# Designing an antibody Fv against a Nitrospirota protein

The target is a penicillin-binding C-terminal domain-containing protein from Nitrospirota.

Target sequence: MKKLFLTLTIILSMTGTVFAGPERVTLITEDEGAMKDAPPGLYDVGRVLNTGPEIKIISPEIADEYHPPVDINIVFEPTDDAKVDMSKFKVEYIKIMSLDITDRFLQYTTKDGIRIKNADFPRGKHKLKVTIGDDHGGITEEIFTVKLL

Starting Fv, with heavy (H:) and light (L:) chains each numbered sequentially: VH: EVQLLESGGGVVQPGGSLRLSCAASGFNVDDDEMNWVRQAPGRGLEWVSAIYRYYGVLYYADSVKGRFTISRDNSKNTLYLQMNSLRAEDTAVYYCAKQDDDDDSDVYLDMLDYWGQGTLVTVSS VL: DIVMTQSPLSLPVTPGEPASISCRSSQSLETPFGFNFLDWYLQKPGQSPQLLIYLASNRASGVPDRFSGSGSGTDFTLKISRVEAEDVGVYYCMQNLYVKATFGQGTRLEIK

All structures and binding outcomes here come from computation; none has been measured.

## Design 1

With H:D106Y/L:F37Y/L:N96F, predicted affinity falls below that of the parent, the starting Fv. There, L:N96 in CDR-L3 hydrogen-bonds to target K36, L:F37 in CDR-L1 rests against target I96, and H:D106 in CDR-H3 has no stable partner. Phenylalanine cannot replace that hydrogen bond, a plausible cost, though the variant cannot be placed reliably.

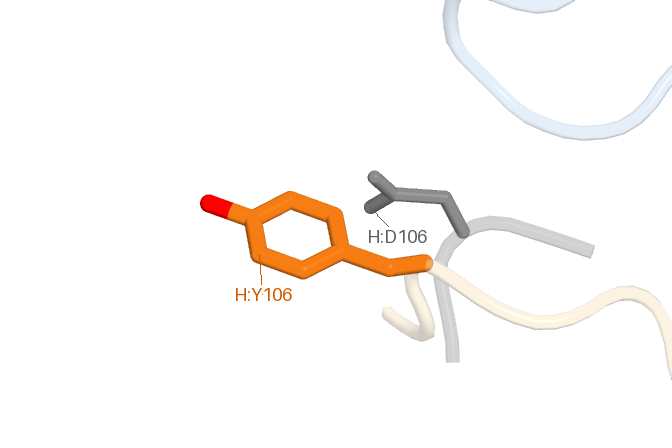
H:D106Y overlaid on the parent's pose, with the old side chain gray, the new one orange and no target residue (otherwise blue) near enough to draw. Here and below, any dashes link polar atoms that lie close in one sampled model; some don't hold up in repeat predictions, and the text doesn't count them.

## Design 2

H:Y54E sends computed binding sharply up and becomes the parent. This CDR-H2 tyrosine lay against target D37, whereas the glutamate makes no lasting contact. Its neighbours engage D37 instead, H:R53 through a salt bridge and H:Y55 through a hydrogen bond. Removing the ring probably lets the loop offer the carboxylate better polar partners.

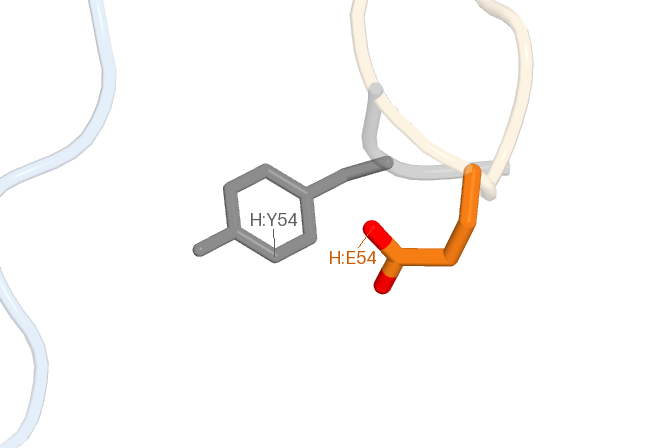
H:Y54E, with the old binder overlaid on the new pose and no target residue close enough to show.

## Design 3

H:Y52D/H:V107I/H:M111P is less likely to bind, by the model. H:Y52 in CDR-H2 covers target K36 and D37 and hydrogen-bonds to the D37 backbone. Aspartate does neither and may repel D37, which also loses H:R53 and H:Y55. The two CDR-H3 positions had little or no contact, but adjacent H:D110 stops packing against K36. New salt bridges to target E30 and D31 do not compensate.

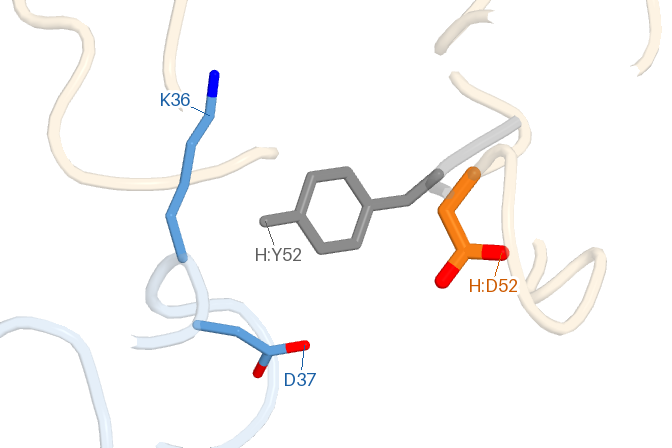
H:Y52D beside target K36 and D37.

## Design 4

Predicted affinity falls steeply for H:Y52D/H:V57N/L:L29I. Besides removing the H:Y52 ring, it puts a polar amide where H:V57 leans on target R123; L:L29 only grazed target M97. No dependable pose emerges, so blaming the two CDR-H2 mutations is an inference.

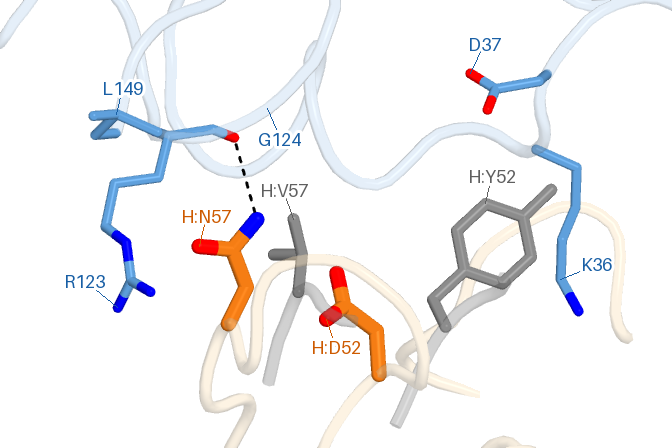
H:V57N/H:Y52D with target K36, D37, R123, G124 and L149.

## Design 5

Computed binding goes far down with H:Y59D/H:D110E/L:L97H. In the parent, H:Y59 sits on target A34, H:D110 forms a salt bridge with target K36, and L:L97 pairs backbones with K36 while contacting target I96 and M97. Making two packing residues polar and lengthening the acid could each hurt, but the model finds no reliable arrangement to inspect.

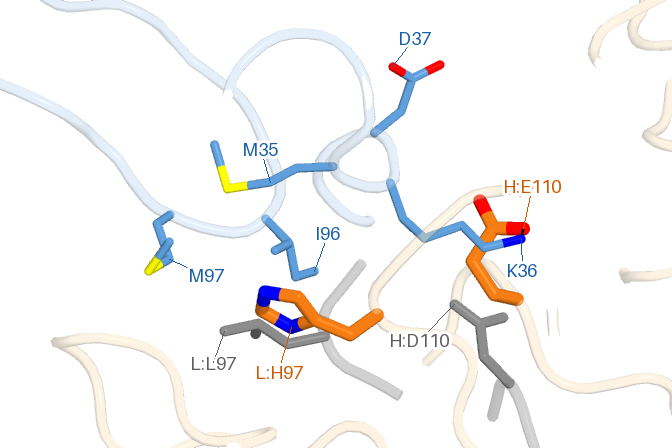
L:L97H/H:D110E among target M35, K36, D37, I96 and M97.

## Design 6

H:L58T alone makes the Fv much less likely to bind, by the model. The leucine has no persistent target contact and the variant's placement is uncertain, so contacts do not explain this. A β-branched, polar residue might disturb the stretch of CDR-H2 that presents H:V57 and H:Y59.

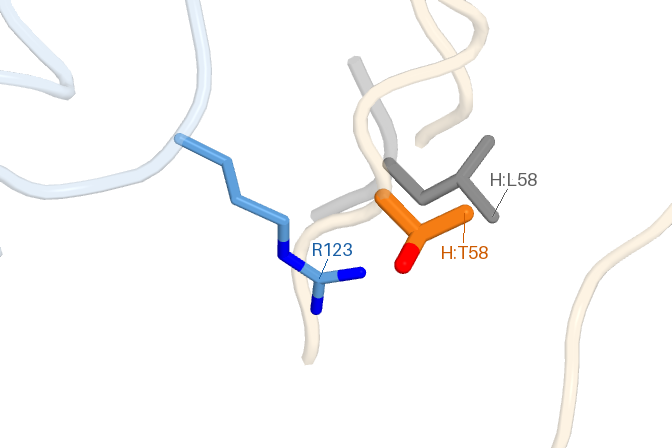
H:L58T near target R123.

## Design 7

For H:Y52D/H:Y55G/L:P32D, predicted affinity falls. Both CDR-H2 tyrosines give up their hydrogen bonds to target D37, and the H:R53 salt bridge goes too. In CDR-L1, the new L:D32 hydrogen-bonds to target Y43 and the backbone of target S98. Any benefit there appears outweighed by the losses around D37.

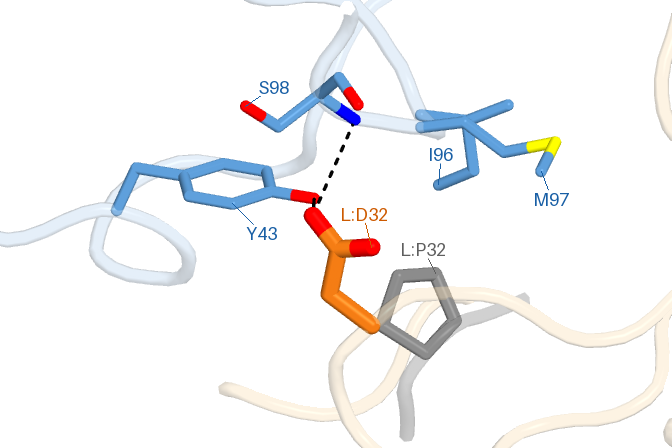
L:P32D with target Y43, I96, M97 and S98.

## Design 8

H:Y59E/L:L29F/L:V99E brings a large drop in computed binding. The parent holds target A34 with the H:Y59 ring and a backbone hydrogen bond from L:V99, while L:L29 is marginal. Two carboxylates probably suit the surroundings of this small nonpolar residue poorly, though there is no trustworthy pose to confirm it.

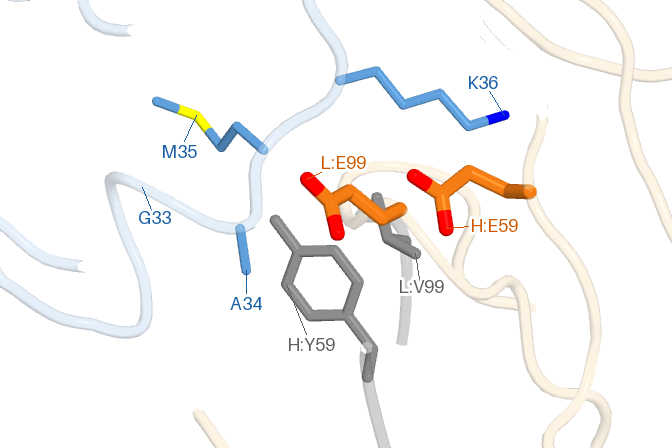
L:V99E/H:Y59E around target G33, A34, M35 and K36.

## Design 9

H:Y108F leaves predicted affinity about level, and the parent stays. Either ring at this CDR-H3 position lies against target P39, so the hydroxyl seems to contribute little.

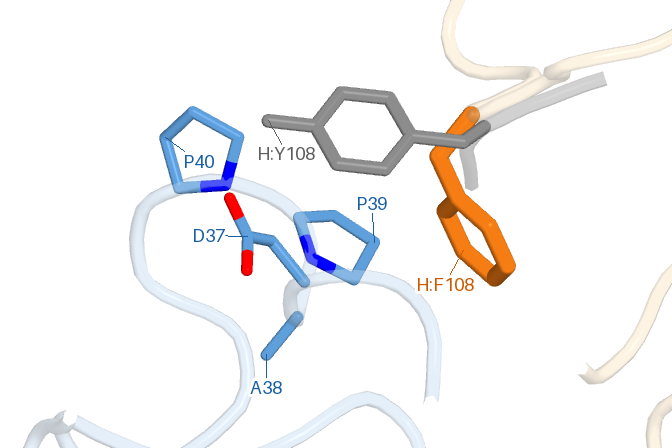
H:Y108F alongside target D37, A38, P39 and P40.

## Design 10

With H:D104Y/H:D106E/L:P32D, predicted affinity rises, and all three mutations carry forward. Where proline only skimmed the surface, L:D32 packs against target Y43 and hydrogen-bonds to it and to the target S98 backbone. L:T31 also settles onto target I96. In CDR-H3, H:Y104 has no regular partner and H:E106 just brushes target P39. L:D32 is the likeliest contributor, now with CDR-H2 intact, although it is not tested alone.

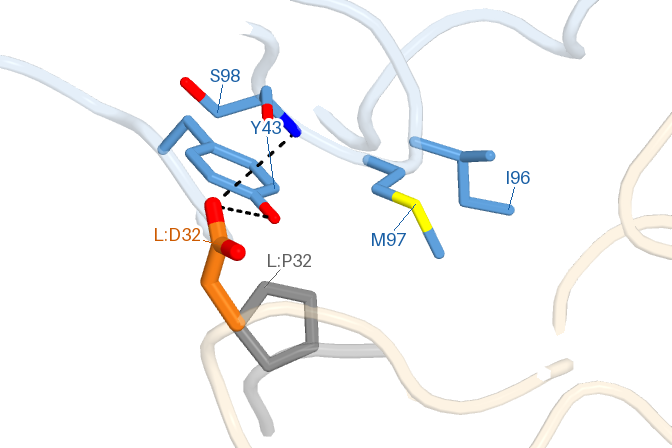
L:P32D facing target Y43, I96, M97 and S98.

## Design 11

By the model, H:E33I/H:L58T/L:F35L is far less likely to bind. Isoleucine erases the CDR-H1 salt bridge to target K36, and H:Y52 loses its hold on target K36 and D37. Neither residue at L:35 engages the target. The lost charge pair may matter, but H:L58T, here barely reaching target R123, was already very damaging alone.

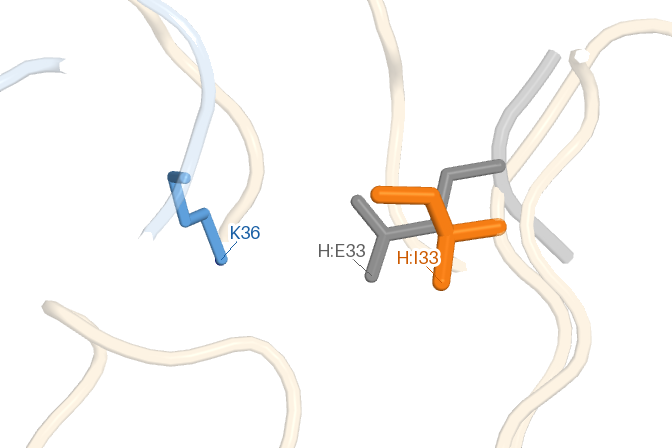
H:E33I next to target K36.

## Design 12

Computed binding goes up with L:T31A/L:F37L/L:A101V, which becomes the parent. The smaller L:A31 and L:L37 both still contact target I96, and L:V101 in CDR-L3 lightly touches target K36. L:D32 gains a backbone-to-backbone hydrogen bond with I96 and packing against target M97, while L:L97 leaves I96. Trimming CDR-L1 may let it sit closer, but the three effects cannot be separated.

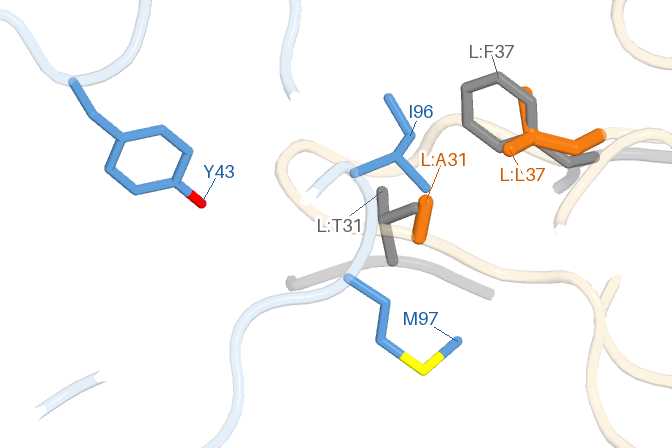
L:T31A/L:F37L with target Y43, I96 and M97.

## Design 13

H:R53L/H:S105D/L:V99G makes predicted affinity fall sharply. Leucine cannot keep the salt bridge to target D37, and H:Y52 also disengages from that residue. L:G99 retains the backbone bond to target A34, and H:105 stays without a partner. Weaker recognition of D37 is the simplest reading, though glycine could also loosen CDR-L3.

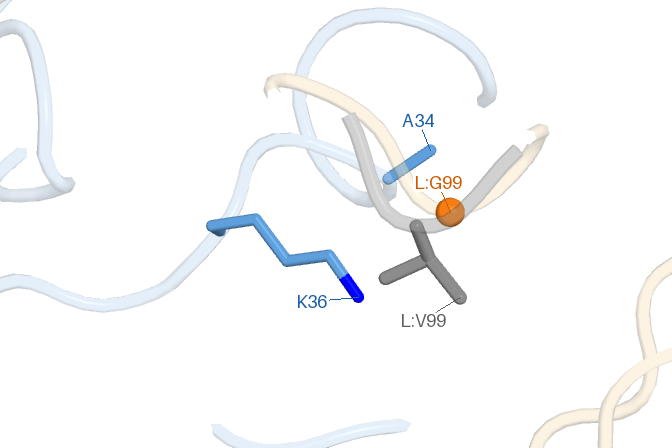
L:V99G beside target A34 and K36.

## Design 14

After H:Y59F/H:Y108K/L:Y98F, computed binding is essentially unchanged, so the parent is kept. H:F59 still covers target A34, and L:F98 in CDR-L3 still covers target A34 and M35, suggesting that the rings matter more than their hydroxyls. H:Y108 has no lasting contact in this parent, and lysine adds none.

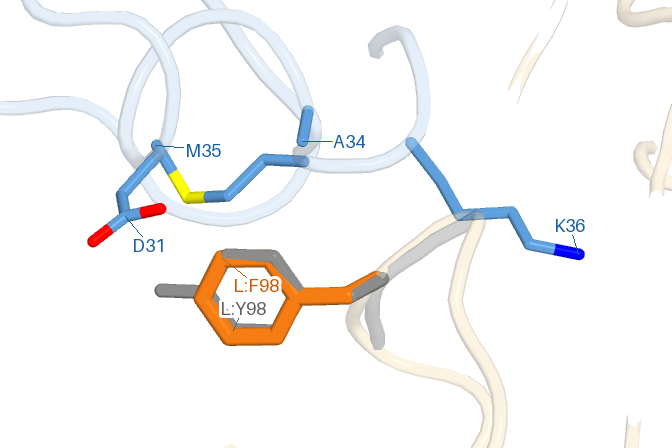
L:Y98F with target D31, A34, M35 and K36.

## Design 15

The model rates H:Y52N/H:Y59Q/L:L97F as less likely to bind. H:N52 drops the tyrosine's contacts with target K36 and D37, the H:R53 salt bridge disappears, and H:Q59 hardly reaches target A34. L:F97 keeps its backbone bond and spreads over target M35, I96 and M97 without rescuing the design. Since neutral asparagine loses the same contacts as aspartate, the missing ring at H:52 probably matters beyond any charge repulsion.

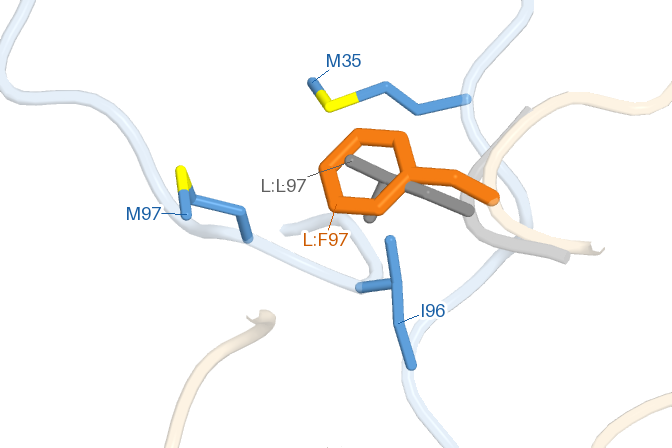
L:L97F against target M35, I96 and M97.

## Design 16

L:Y98D drives computed binding far down. The tyrosine lay across target A34 and M35, whereas aspartate makes only glancing contact with them and target K36. Given that phenylalanine was tolerated, this single mutation argues that the site needs a broad nonpolar face, which a short, charged side chain cannot supply.

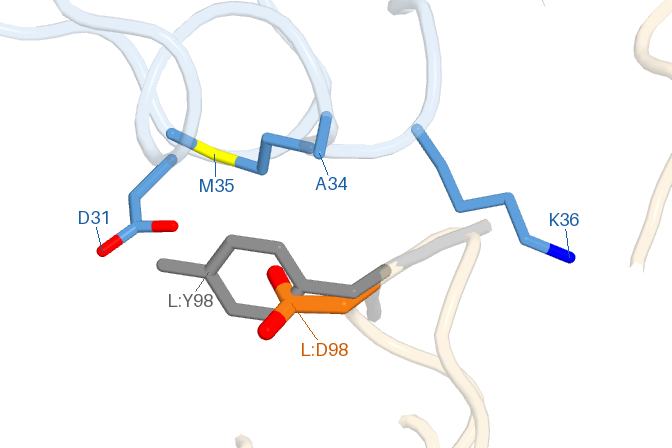
L:Y98D near target D31, A34, M35 and K36.

## The final design

Design 12 is the best overall, with predicted affinity far above the start and a confidently modelled interface. It carries H:Y54E/H:D104Y/H:D106E and L:T31A/L:P32D/L:F37L/L:A101V.

Final sequence: VH: EVQLLESGGGVVQPGGSLRLSCAASGFNVDDDEMNWVRQAPGRGLEWVSAIYREYGVLYYADSVKGRFTISRDNSKNTLYLQMNSLRAEDTAVYYCAKQDDDDYSEVYLDMLDYWGQGTLVTVSS VL: DIVMTQSPLSLPVTPGEPASISCRSSQSLEADFGFNLLDWYLQKPGQSPQLLIYLASNRASGVPDRFSGSGSGTDFTLKISRVEAEDVGVYYCMQNLYVKVTFGQGTRLEIK

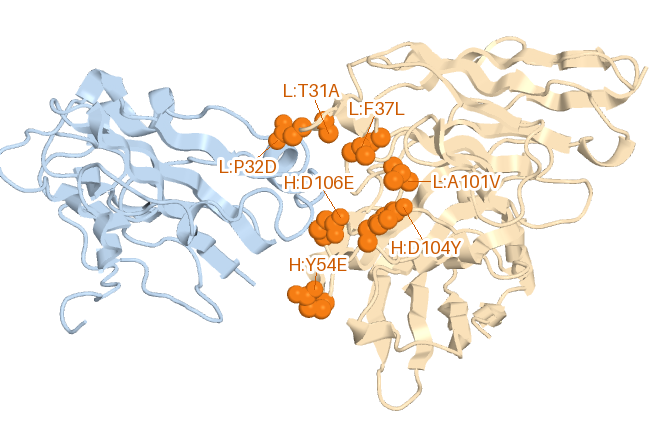
The whole final complex, with the target pale blue, the binder pale orange and side chains that differ from the start as orange spheres.

## What this target wants

The predictions favor a binder that grips target A34 through D37 with both chains. Around D37, they favor an aromatic ring with a hydrogen-bond donor at H:Y52, a positive charge at H:R53 and another donor at H:Y55, with glutamate preferred over tyrosine at H:54. Target K36 suits polar and acidic company: L:N96, H:D110 and, in earlier parents, a salt bridge from H:E33. Target A34 and M35 call for rings, with tyrosine or phenylalanine serving at H:59 and L:98, while the backbones of L:L97 and L:V99 hydrogen-bond to the same segment.

At the second patch, target L42, Y43 and I96 through S98, the favored combination is a short hydrogen-bond acceptor at L:D32, a ring at L:F33 and compact nonpolar side chains at L:A31 and L:L37.

The predictions disfavor small polar residues at H:52, aspartate at L:98 and threonine at H:58, even though H:L58 makes no steady target contact. Acids at H:59 and removal of the H:R53 or H:E33 charge also look unfavorable, though that evidence comes only from combined mutations.